Side-chain changes in an antibody Fv modelled against a coiled coil protein

The target was a coiled coil domain-containing protein from Gammaproteobacteria.

Target sequence: MSHEPFIEKLRAQLEEWDYQLDRFEHRVKDMSHDLQQKAGSKVDEFRSKRHELEHKIGELEKASERALDDLRDGVELAWNGLKTGFYAARSEFEKDEEDDKK

Starting Fv, numbered sequentially along each chain: VH: EVQLLESGGGLVQPGGSLRLSCAASGFTFDYFAMSWVRQAPGKGLEWVSAIRSNGDDTYYADSVKGRFTISRDNSKNTLYLQMNSLRAEDTAVYYCAKGAYYAAYWGQGTLVTVSS VL: DIQMTQSPSSLSASVGDRVTITCRASQSIYSRLNWYQQKPGKAPKLLIYAASSLQSGVPSRFSGSGSGTDFTLTISSLQPEDFATYYCQQADFSSGFTFGQGTKVEIK

The predicted pose of the binder on its target:
């Protein structure tokens, strides 16, 4: 099976993701109560999507050769959606944080 | 076949210093965070320190802050823990682990005994 | 600072029993909880990460559940090789990666 380097890179990216989410959660503790509640909902959403991605990676690790390309495409799509959604949400909270300080 | 081999443990007096090493193989070392976890004889696990894959960000348990320094040399696939100002409560088996948010693979541990 | 409390501290069980171990965090850790098994004289072994994800090579009789503050490790049918000490761990770099005190599972 030639997917081990791909799986290793995905698991490394999940570790980077966990770090970014952890830093975001720490900034949330310094936000207003309104922003803390909004951020909490987003954190829950991102953790749910991260859990789904881990499940897909697990499927990929166990997959037969015939299923590998379809599973790989699904993992890449889920990963790109998660990444894009997180950075968009973080950017919005950075704007809201600046407005809240005024 | 991830392998982690700790070394550098031994007997040291209070106030002394030791440097632990962990040789890593079987994975792409510079992709992953690494951590140290310790276990005092007959006690539970205690996280000690973690370092991000690029070596720039380091994290420490409160019990060791200011005394211990984690580092890595990605060209040598080696993780280090410099332990200064050692105390009796630092006596433990020290484990090297792959990962920070979860320790997927562990070494066999190296014993540090701090005693007069 | 996040405290992790495991329950029970020890238990005795027979081969084939369903075993449940709980872990409670002093504040929400979402799903950032891991479970480890440790046998005497050995390094710990990761069983479950992210609350419910089974580590590669771990038998399917092990499962994890929970989120927020309350988490459970379940062994559906205890085997002779499962007699060990089990630790939960929360994973938050700013609060440390705090372990529970452990649960010793002994043969009855």
């Amino acid at each position: 099976m030639s997917h081990e380097p791909f799986i290793e890179k995905l698991r490394a990216q999940l570790e980077e993701w966990d770090y970014q989410l952890d830093r975001f959660e720490h900034r949330v503790k310094d936000m207003s109560h309104d922003l803390q509640q909004k951020a909490g909902s987003k954190v829950d959403e991102f953790r749910s999507k991260r859990h789904e991605l881990e499940h897909k990676i697990g499927e990929l690790e166990k997959a037969s050769e015939r299923a590998l390309d379809d599973l790989r495409d699904g993992v890449e799509l889920a990963w790109n959606g998660l990444k894009t959604g997180f950075y968009a949400a973080r950017s919005e909270f950075e704007k809201d944080e600046e407005d809240d300080k005024k | 076949e991830v392998q982690l081999l700790e070394s550098g443990g031994g007997l040291v007096q209070p106030g002394g210093s030791l440097r632990l090493s962990c040789a890593a193989s079987g994975f792409t070392f510079d992709y992953f965070a690494m951590s140290w976890v310790r276990q005092a004889p007959g006690k539970g696990l205690e996280w000690v320190s973690a370092i991000r894959s690029n070596g720039d960000d380091t994290y420490y348990a409160d019990s060791v802050k200011g005394r211990f320094t984690i580092s890595r040399d990605n060209s040598k696939n080696t993780l280090y823990l410099q332990m200064n100002s050692l105390r009796a409560e630092d006596t433990a088996v020290y484990y090297c682990a792959k990962g920070a948010y979860y320790a997927a693979y562990w070494g066999q541990g190296t014993l540090v005994t701090v005693s007069s | 600072d996040i405290q992790m409390t495991q329950s029970p501290s020890s238990l005795s069980a027979s081969v084939g029993d369903r075993v449940t171990i709980t872990c409670r965090a002093s504040q929400s850790i979402y799903s950032r909880l891991n479970w480890y098994q440790q046998k005497p004289g050995k390094a710990p072994k990761l069983l479950i990460y992210a609350a419910s994800s089974l580590q590669s090579g771990v038998p399917s009789r092990f499962s994890g559940s929970g989120s927020g503050t309350d988490f459970t490790l379940t062994i559906s049918s205890l085997q002779p090789e499962d007699f060990a000490t089990y630790y939960c761990q929360q994973a938050d770099f700013s609060s440390g990666f705090t372990f529970g005190q452990g649960t010793k599972v002994e043969i009855k």

All structures and outcomes below were computed, and none was tested by experiment.

The first step swapped S to Y at light position 31, in CDR-L1, where the serine grazed target R47. There was reason to expect that this made binding neither stronger nor weaker. The ring lay against target R47 and H51, but the added contact brought no evident benefit, and the serine stayed.

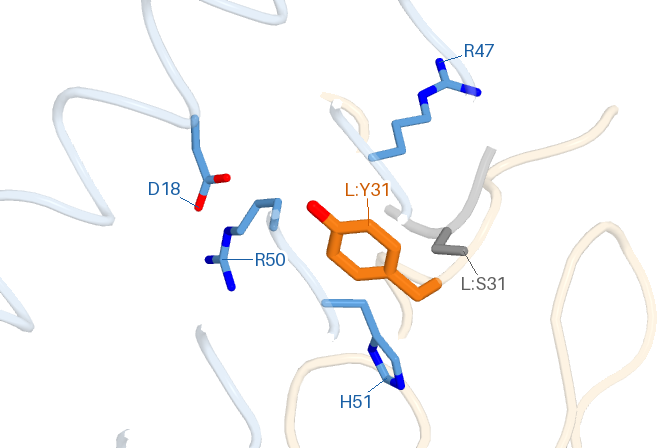
Light S to Y at position 31 near target R47 and H51, with the old side chain gray, the new one orange and target residues blue. Here and below, any dashes link polar atoms that lie close in one sampled model; a bond that most other predictions lack is treated as absent in the text.

The next step paired F to W at heavy position 27 with R to G at heavy position 52. F27 brushed target E8, while R52, in CDR-H2, formed a salt bridge with target E16 and rested on Y19. The pair left a far weaker predicted binder and was discarded. No reliable complex emerged. Losing the salt bridge may have mattered, although the swaps could not be separated.

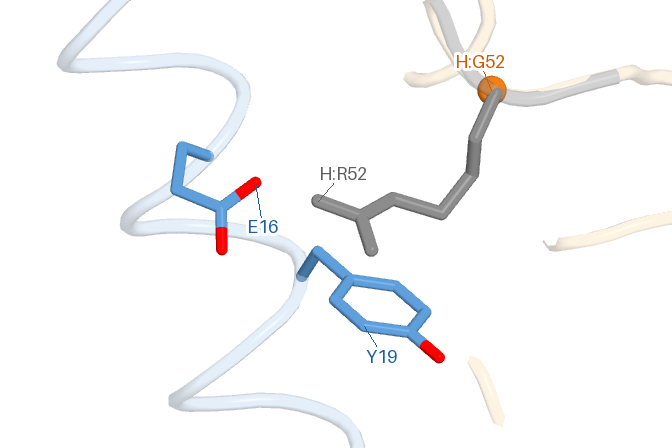
Heavy R to G at position 52, laid onto the earlier pose, with target E16 and Y19.

In CDR-L3, D to S at light position 92 replaced a carboxylate lying close to target D22. The variant showed a predicted gain in affinity and became the best design so far. Serine hydrogen-bonded to D22, so the swap probably turned repulsion between like charges into a favorable polar contact.

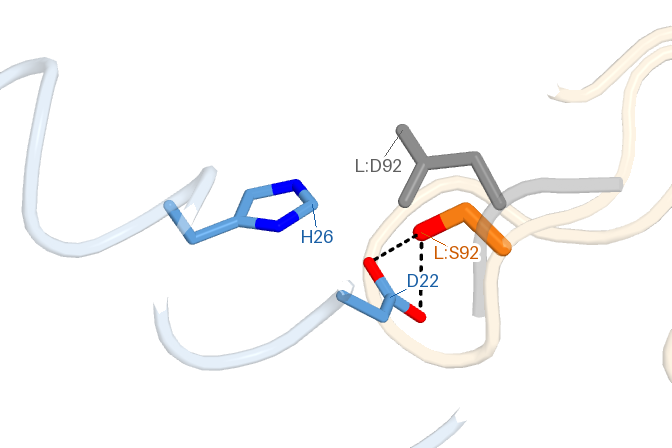
Light D to S at position 92, with target D22 and H26.

Y to V at heavy position 31 came with S to N at light position 52. The CDR-H1 tyrosine covered target E8, K9 and A12, and the serine just reached H51. Swapping these in was expected to leave a much weaker binder, and neither was kept. The model found no dependable pose. Valine may have been too short to replace the ring, but its effect was not isolated.

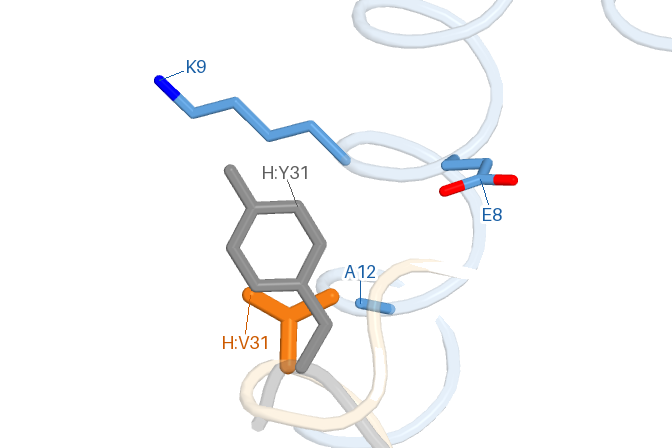
Heavy Y to V at position 31, with target E8, K9 and A12.

Another step combined F to G at heavy position 27 with Y to R at heavy position 31, removing the ring that skimmed target E8 and the one covering E8, K9 and A12. There was reason to expect weaker binding, and both swaps were dropped. G27 still grazed E8, while R31 packed only against A12. Reduced packing was a plausible cause, though glycine could also have loosened the loop.

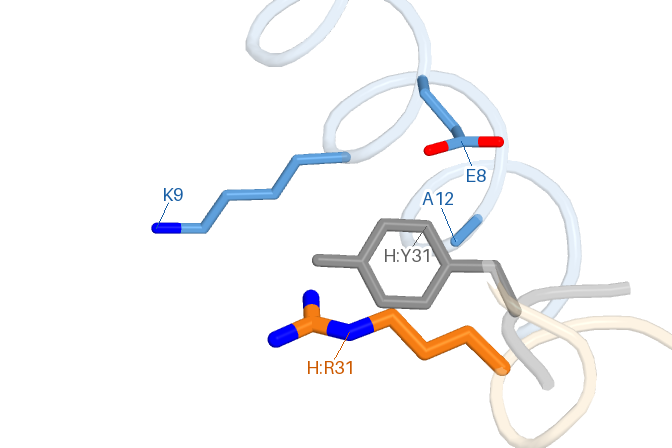
Heavy Y to R at position 31, with target E8, K9 and A12.

S to L at light position 94 changed a CDR-L3 residue that rested against target H26. The swap left a stronger predicted binder, which became the best design so far. Leucine reached target D22 and R23 as well as H26, while light R32 regained a salt bridge with D22 and light S53 settled against target H51. Even charged residues have nonpolar stems, and leucine probably covered these better than serine could.

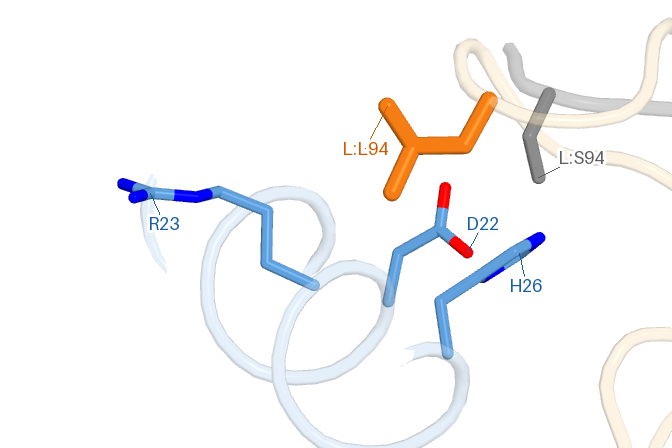
Light S to L at position 94, with target D22, R23 and H26.

R to K at light position 32 was tested with F to N at light position 93. R32 formed salt bridges with target D22 and E25, despite lying near K29 and R47. F93 packed against target Y19 and bonded to D22 through its backbone. This variant showed a large predicted loss in affinity and was set aside. Lysine lost the bridges yet remained near R47, asparagine made no lasting contact, and light S92 released D22. Keeping the positive charge apparently did not preserve this network, though either swap could have disrupted it.

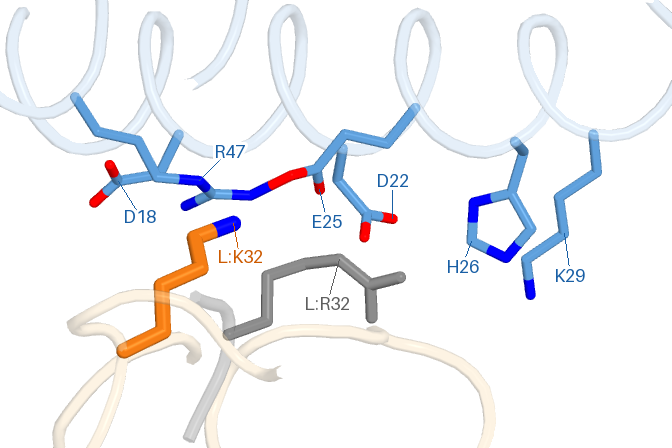
Light R to K at position 32, with target D22, E25, K29 and R47.

On its own, R to I at heavy position 52 removed the arginine that paired with target E16 and leaned on Y19. Swapping in isoleucine was predicted to leave a weaker binder, so arginine stayed. Isoleucine scarcely reached Y19, and light R32 and L94 lost contacts with target D22. The position seemed to need both length and positive charge, which the earlier glycine also lacked.

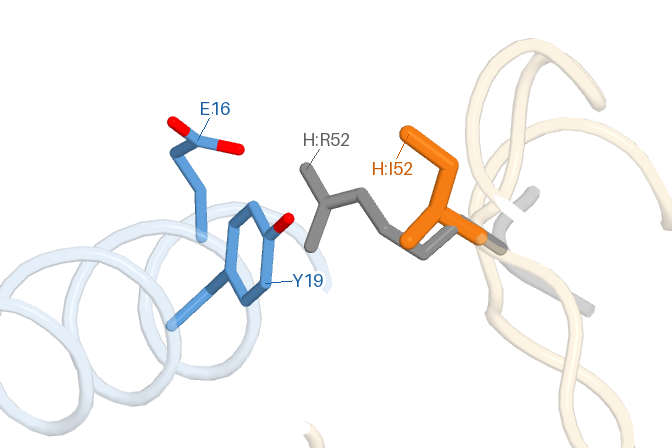
Heavy R to I at position 52, with target E16 and Y19.

In CDR-H3, Y to E at heavy position 101 replaced a ring that lay across target D18, Y19 and D22 and hydrogen-bonded to D22. There was reason to expect that this weakened binding, and it was not retained. Glutamate still touched D18 but placed its charge beside both aspartates, probably adding repulsion to the loss of packing.

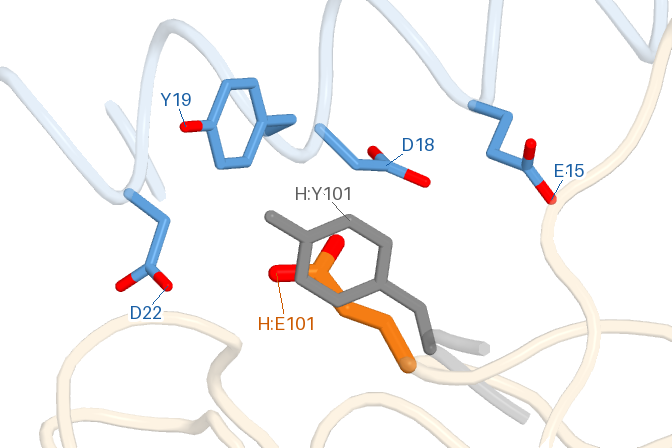
Heavy Y to E at position 101, with target D18, Y19 and D22.

A to G at heavy position 33 trimmed a CDR-H1 residue whose backbone hydrogen-bonded to target E15. This left a predicted binder about as good as before, and alanine remained. Glycine kept the bond, which needed no side chain. Elsewhere, gains at target Y19 and E15 may have offset losses at D22 and H51.

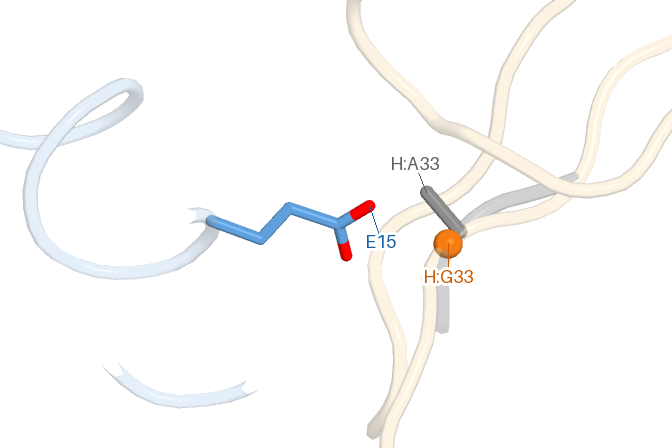
Heavy A to G at position 33, with target E15.

Y to V at heavy position 59 accompanied S to K at light position 92. The tyrosine then only brushed target Y19, and the serine bonded to D22. The variant showed a predicted loss in affinity and was dropped. Valine made no stable contact, lysine formed a salt bridge with target E25, and heavy Y101 lost its packing on D22. The new bridge apparently did not repay these losses, whichever swap caused them.

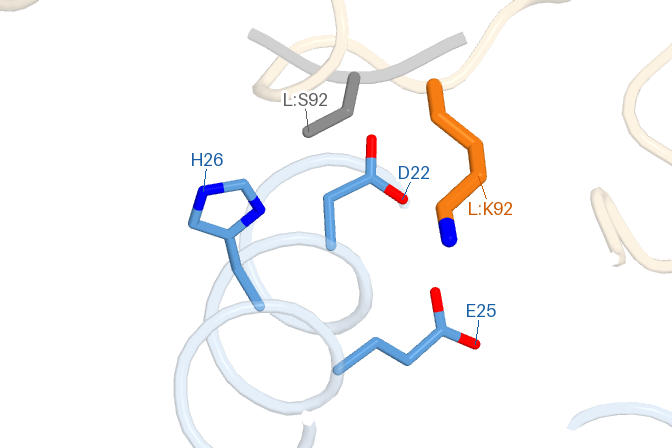
Light S to K at position 92, with target D22, E25 and H26.

Y to E at light position 49 altered a framework residue at the fringe of target R50 and E54. Swapping in glutamate was expected to leave a roughly equal binder, and tyrosine was retained. Glutamate touched the same residues just as lightly, suggesting that little depended on this side chain in that design.

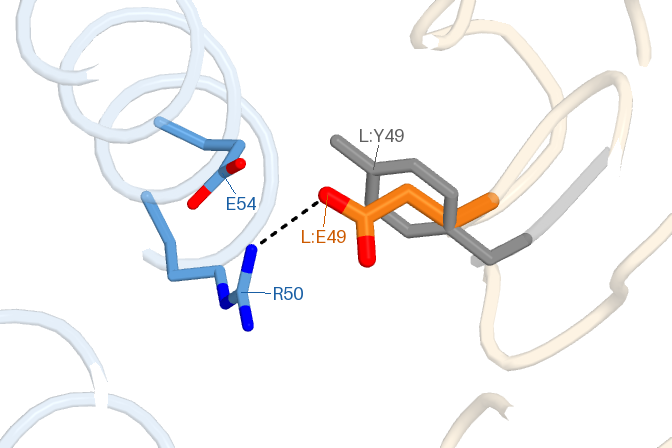
Light Y to E at position 49, with target R50 and E54.

In CDR-L2, S to D at light position 52 was joined by S to I at light position 53. S52 had no persistent contact, while S53 packed against and hydrogen-bonded to target H51. There was reason to expect stronger binding, and the pair entered the best design so far. Aspartate hydrogen-bonded to target H51 and H55, and isoleucine lay against E54 and H55. Heavy Y101 also exchanged packing on target Y19 for packing on E15 and a bond to the Y19 backbone. Together, the swaps probably extended the grip along this helix.

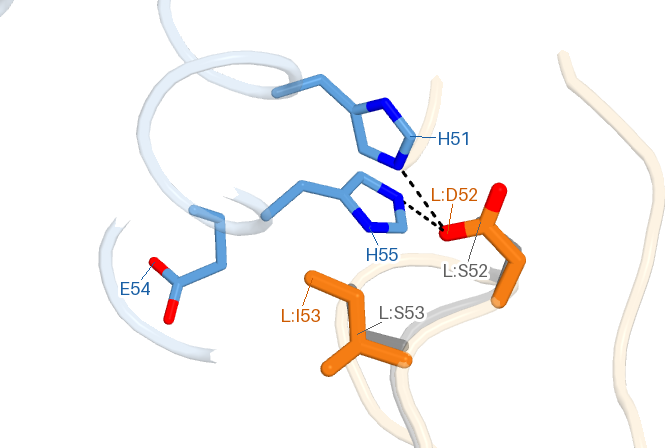
Light S to D at position 52 and S to I at position 53, with the old binder laid onto the new pose beside target H51, E54 and H55.

I to A at light position 53 came with L to P at light position 94. The isoleucine packed against target E54 and H55, and the leucine against D22, R23 and H26. These swaps left a much weaker predicted binder and were abandoned. No trustworthy pose remained. Both reduced nonpolar bulk, and proline may also have distorted CDR-L3.

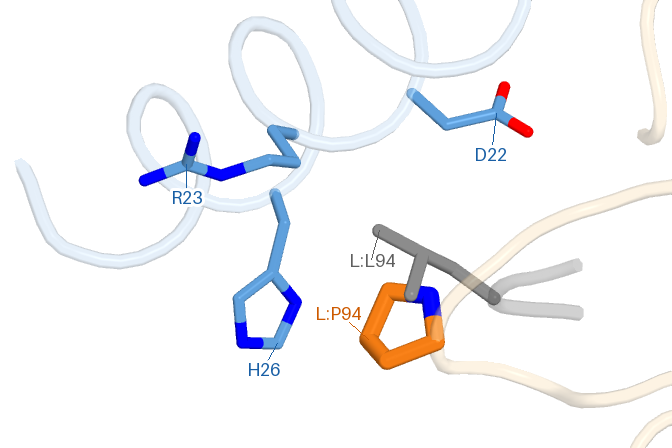
Light L to P at position 94, with target D22, R23 and H26.

I to R at light position 53 was made alone, again replacing the side chain against target E54 and H55. The variant showed a predicted loss in affinity, and isoleucine stayed. Arginine packed against target H51 and formed no salt bridge with E54, while heavy Y101 lost its recently gained contacts. A compact nonpolar group seemed to suit the site better than a long charged one.

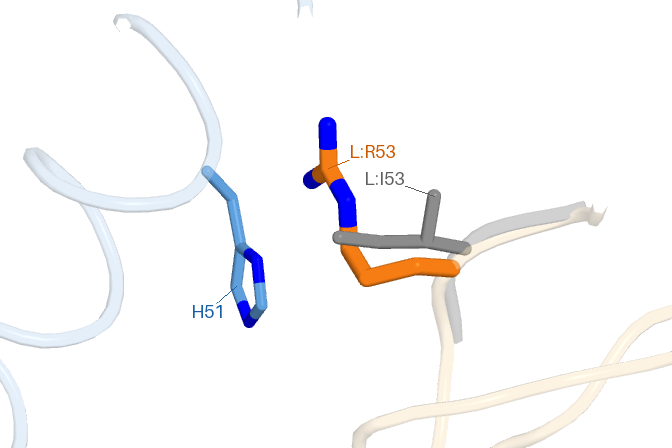
Light I to R at position 53, with the old binder laid onto the new pose beside target H51.

I to K at light position 53 was combined with S to L at light position 92, where the old residues packed against target E54 and H55 and bonded to D22, respectively. Swapping these in was predicted to leave a far weaker binder, and they were discarded. The complex could not be placed with confidence. Lysine may have shared arginine's drawback, and leucine lacked the hydroxyl for D22, but their separate effects were unknown.

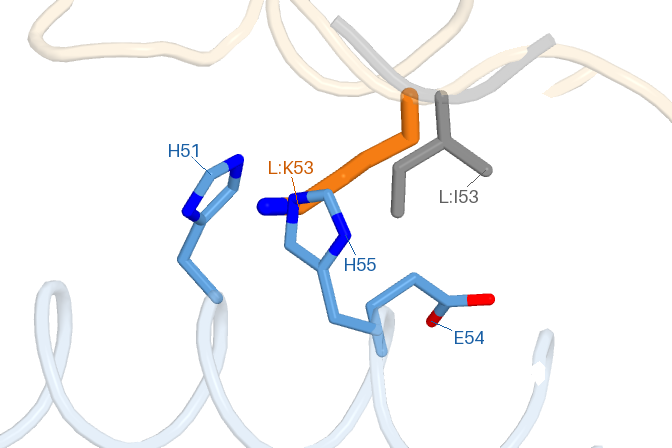
Light I to K at position 53, laid onto the earlier pose, with target H51, E54 and H55.

I to S at light position 53 was paired with F to I at light position 93, changing the residue against target E54 and H55 and the ring against Y19. There was reason to expect much weaker binding, and neither swap was carried forward. Serine returned to its bond with target H51, while I93 still touched Y19 and bonded to D22 through its backbone. Lost packing at position 53 may have contributed, but the contacts did not explain so large a decline.

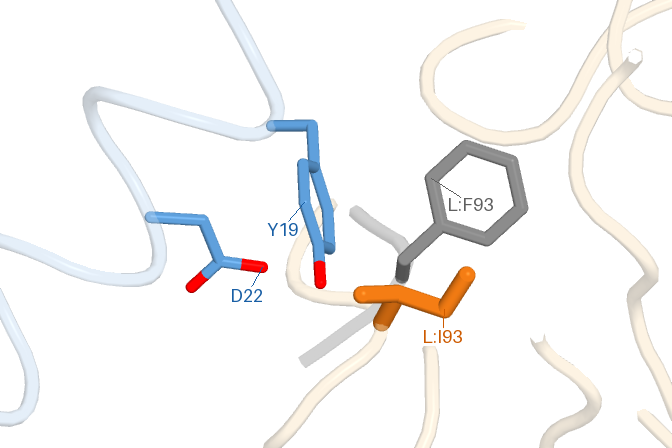
Light F to I at position 93, with target Y19 and D22.

D to V at light position 52 replaced the aspartate bonded to target H51 and H55. The swap left a weaker predicted binder, so aspartate remained. Valine merely rested against H51, and heavy Y101 and Y102 lost hydrogen bonds to the target. Made alone, this swap suggested that the carboxylate's bonds contributed in their own right.

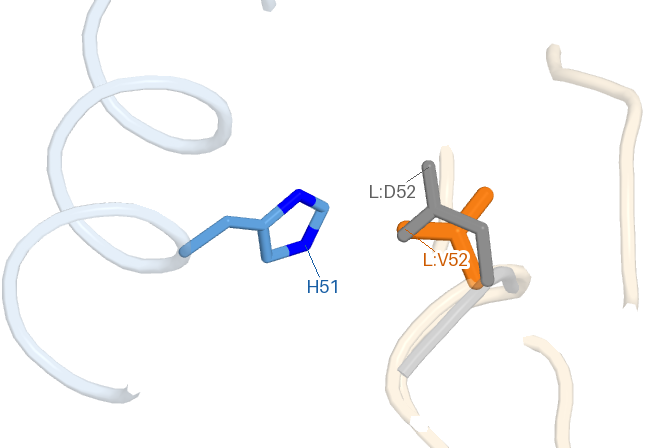
Light D to V at position 52, with the old binder laid onto the new pose beside target H51.

The best design overall carried four light-chain swaps: S to D at position 52, S to I at 53, D to S at 92 and S to L at 94. It was predicted to bind far better than the starting design, with a confidently modelled interface.

Final Fv: VH: EVQLLESGGGLVQPGGSLRLSCAASGFTFDYFAMSWVRQAPGKGLEWVSAIRSNGDDTYYADSVKGRFTISRDNSKNTLYLQMNSLRAEDTAVYYCAKGAYYAAYWGQGTLVTVSS VL: DIQMTQSPSSLSASVGDRVTITCRASQSIYSRLNWYQQKPGKAPKLLIYAADILQSGVPSRFSGSGSGTDFTLTISSLQPEDFATYYCQQASFLSGFTFGQGTKVEIK

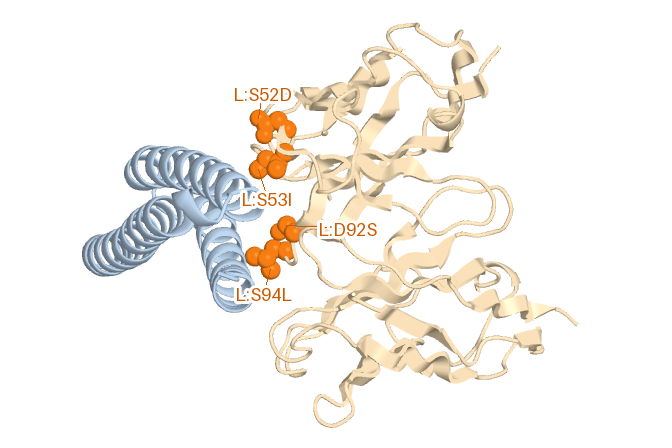
The final complex, with the target pale blue, the binder pale orange and side chains differing from the start as orange spheres.

For this target, the predictions favored an arginine at heavy 52 opposite target E16 and a tyrosine at heavy 101 over the acidic stretch around D18 and D22. The same region suited a small, neutral hydrogen-bond donor at light 92 and a leucine at light 94 against target D22, R23 and H26. On the other contacted helix, they favored aspartate at light 52 for target H51 and H55, beside a branched nonpolar residue at light 53. Heavy Y31, light R32 and light F93 also appeared worth keeping, although they were changed only in pairs. The swaps tried at light 31, light 49 and heavy 33 made little predicted difference. The predictions argued against placing acids beside target D22, putting long basic side chains at light 53, and trading established hydrogen bonds or salt bridges for nonpolar contact alone.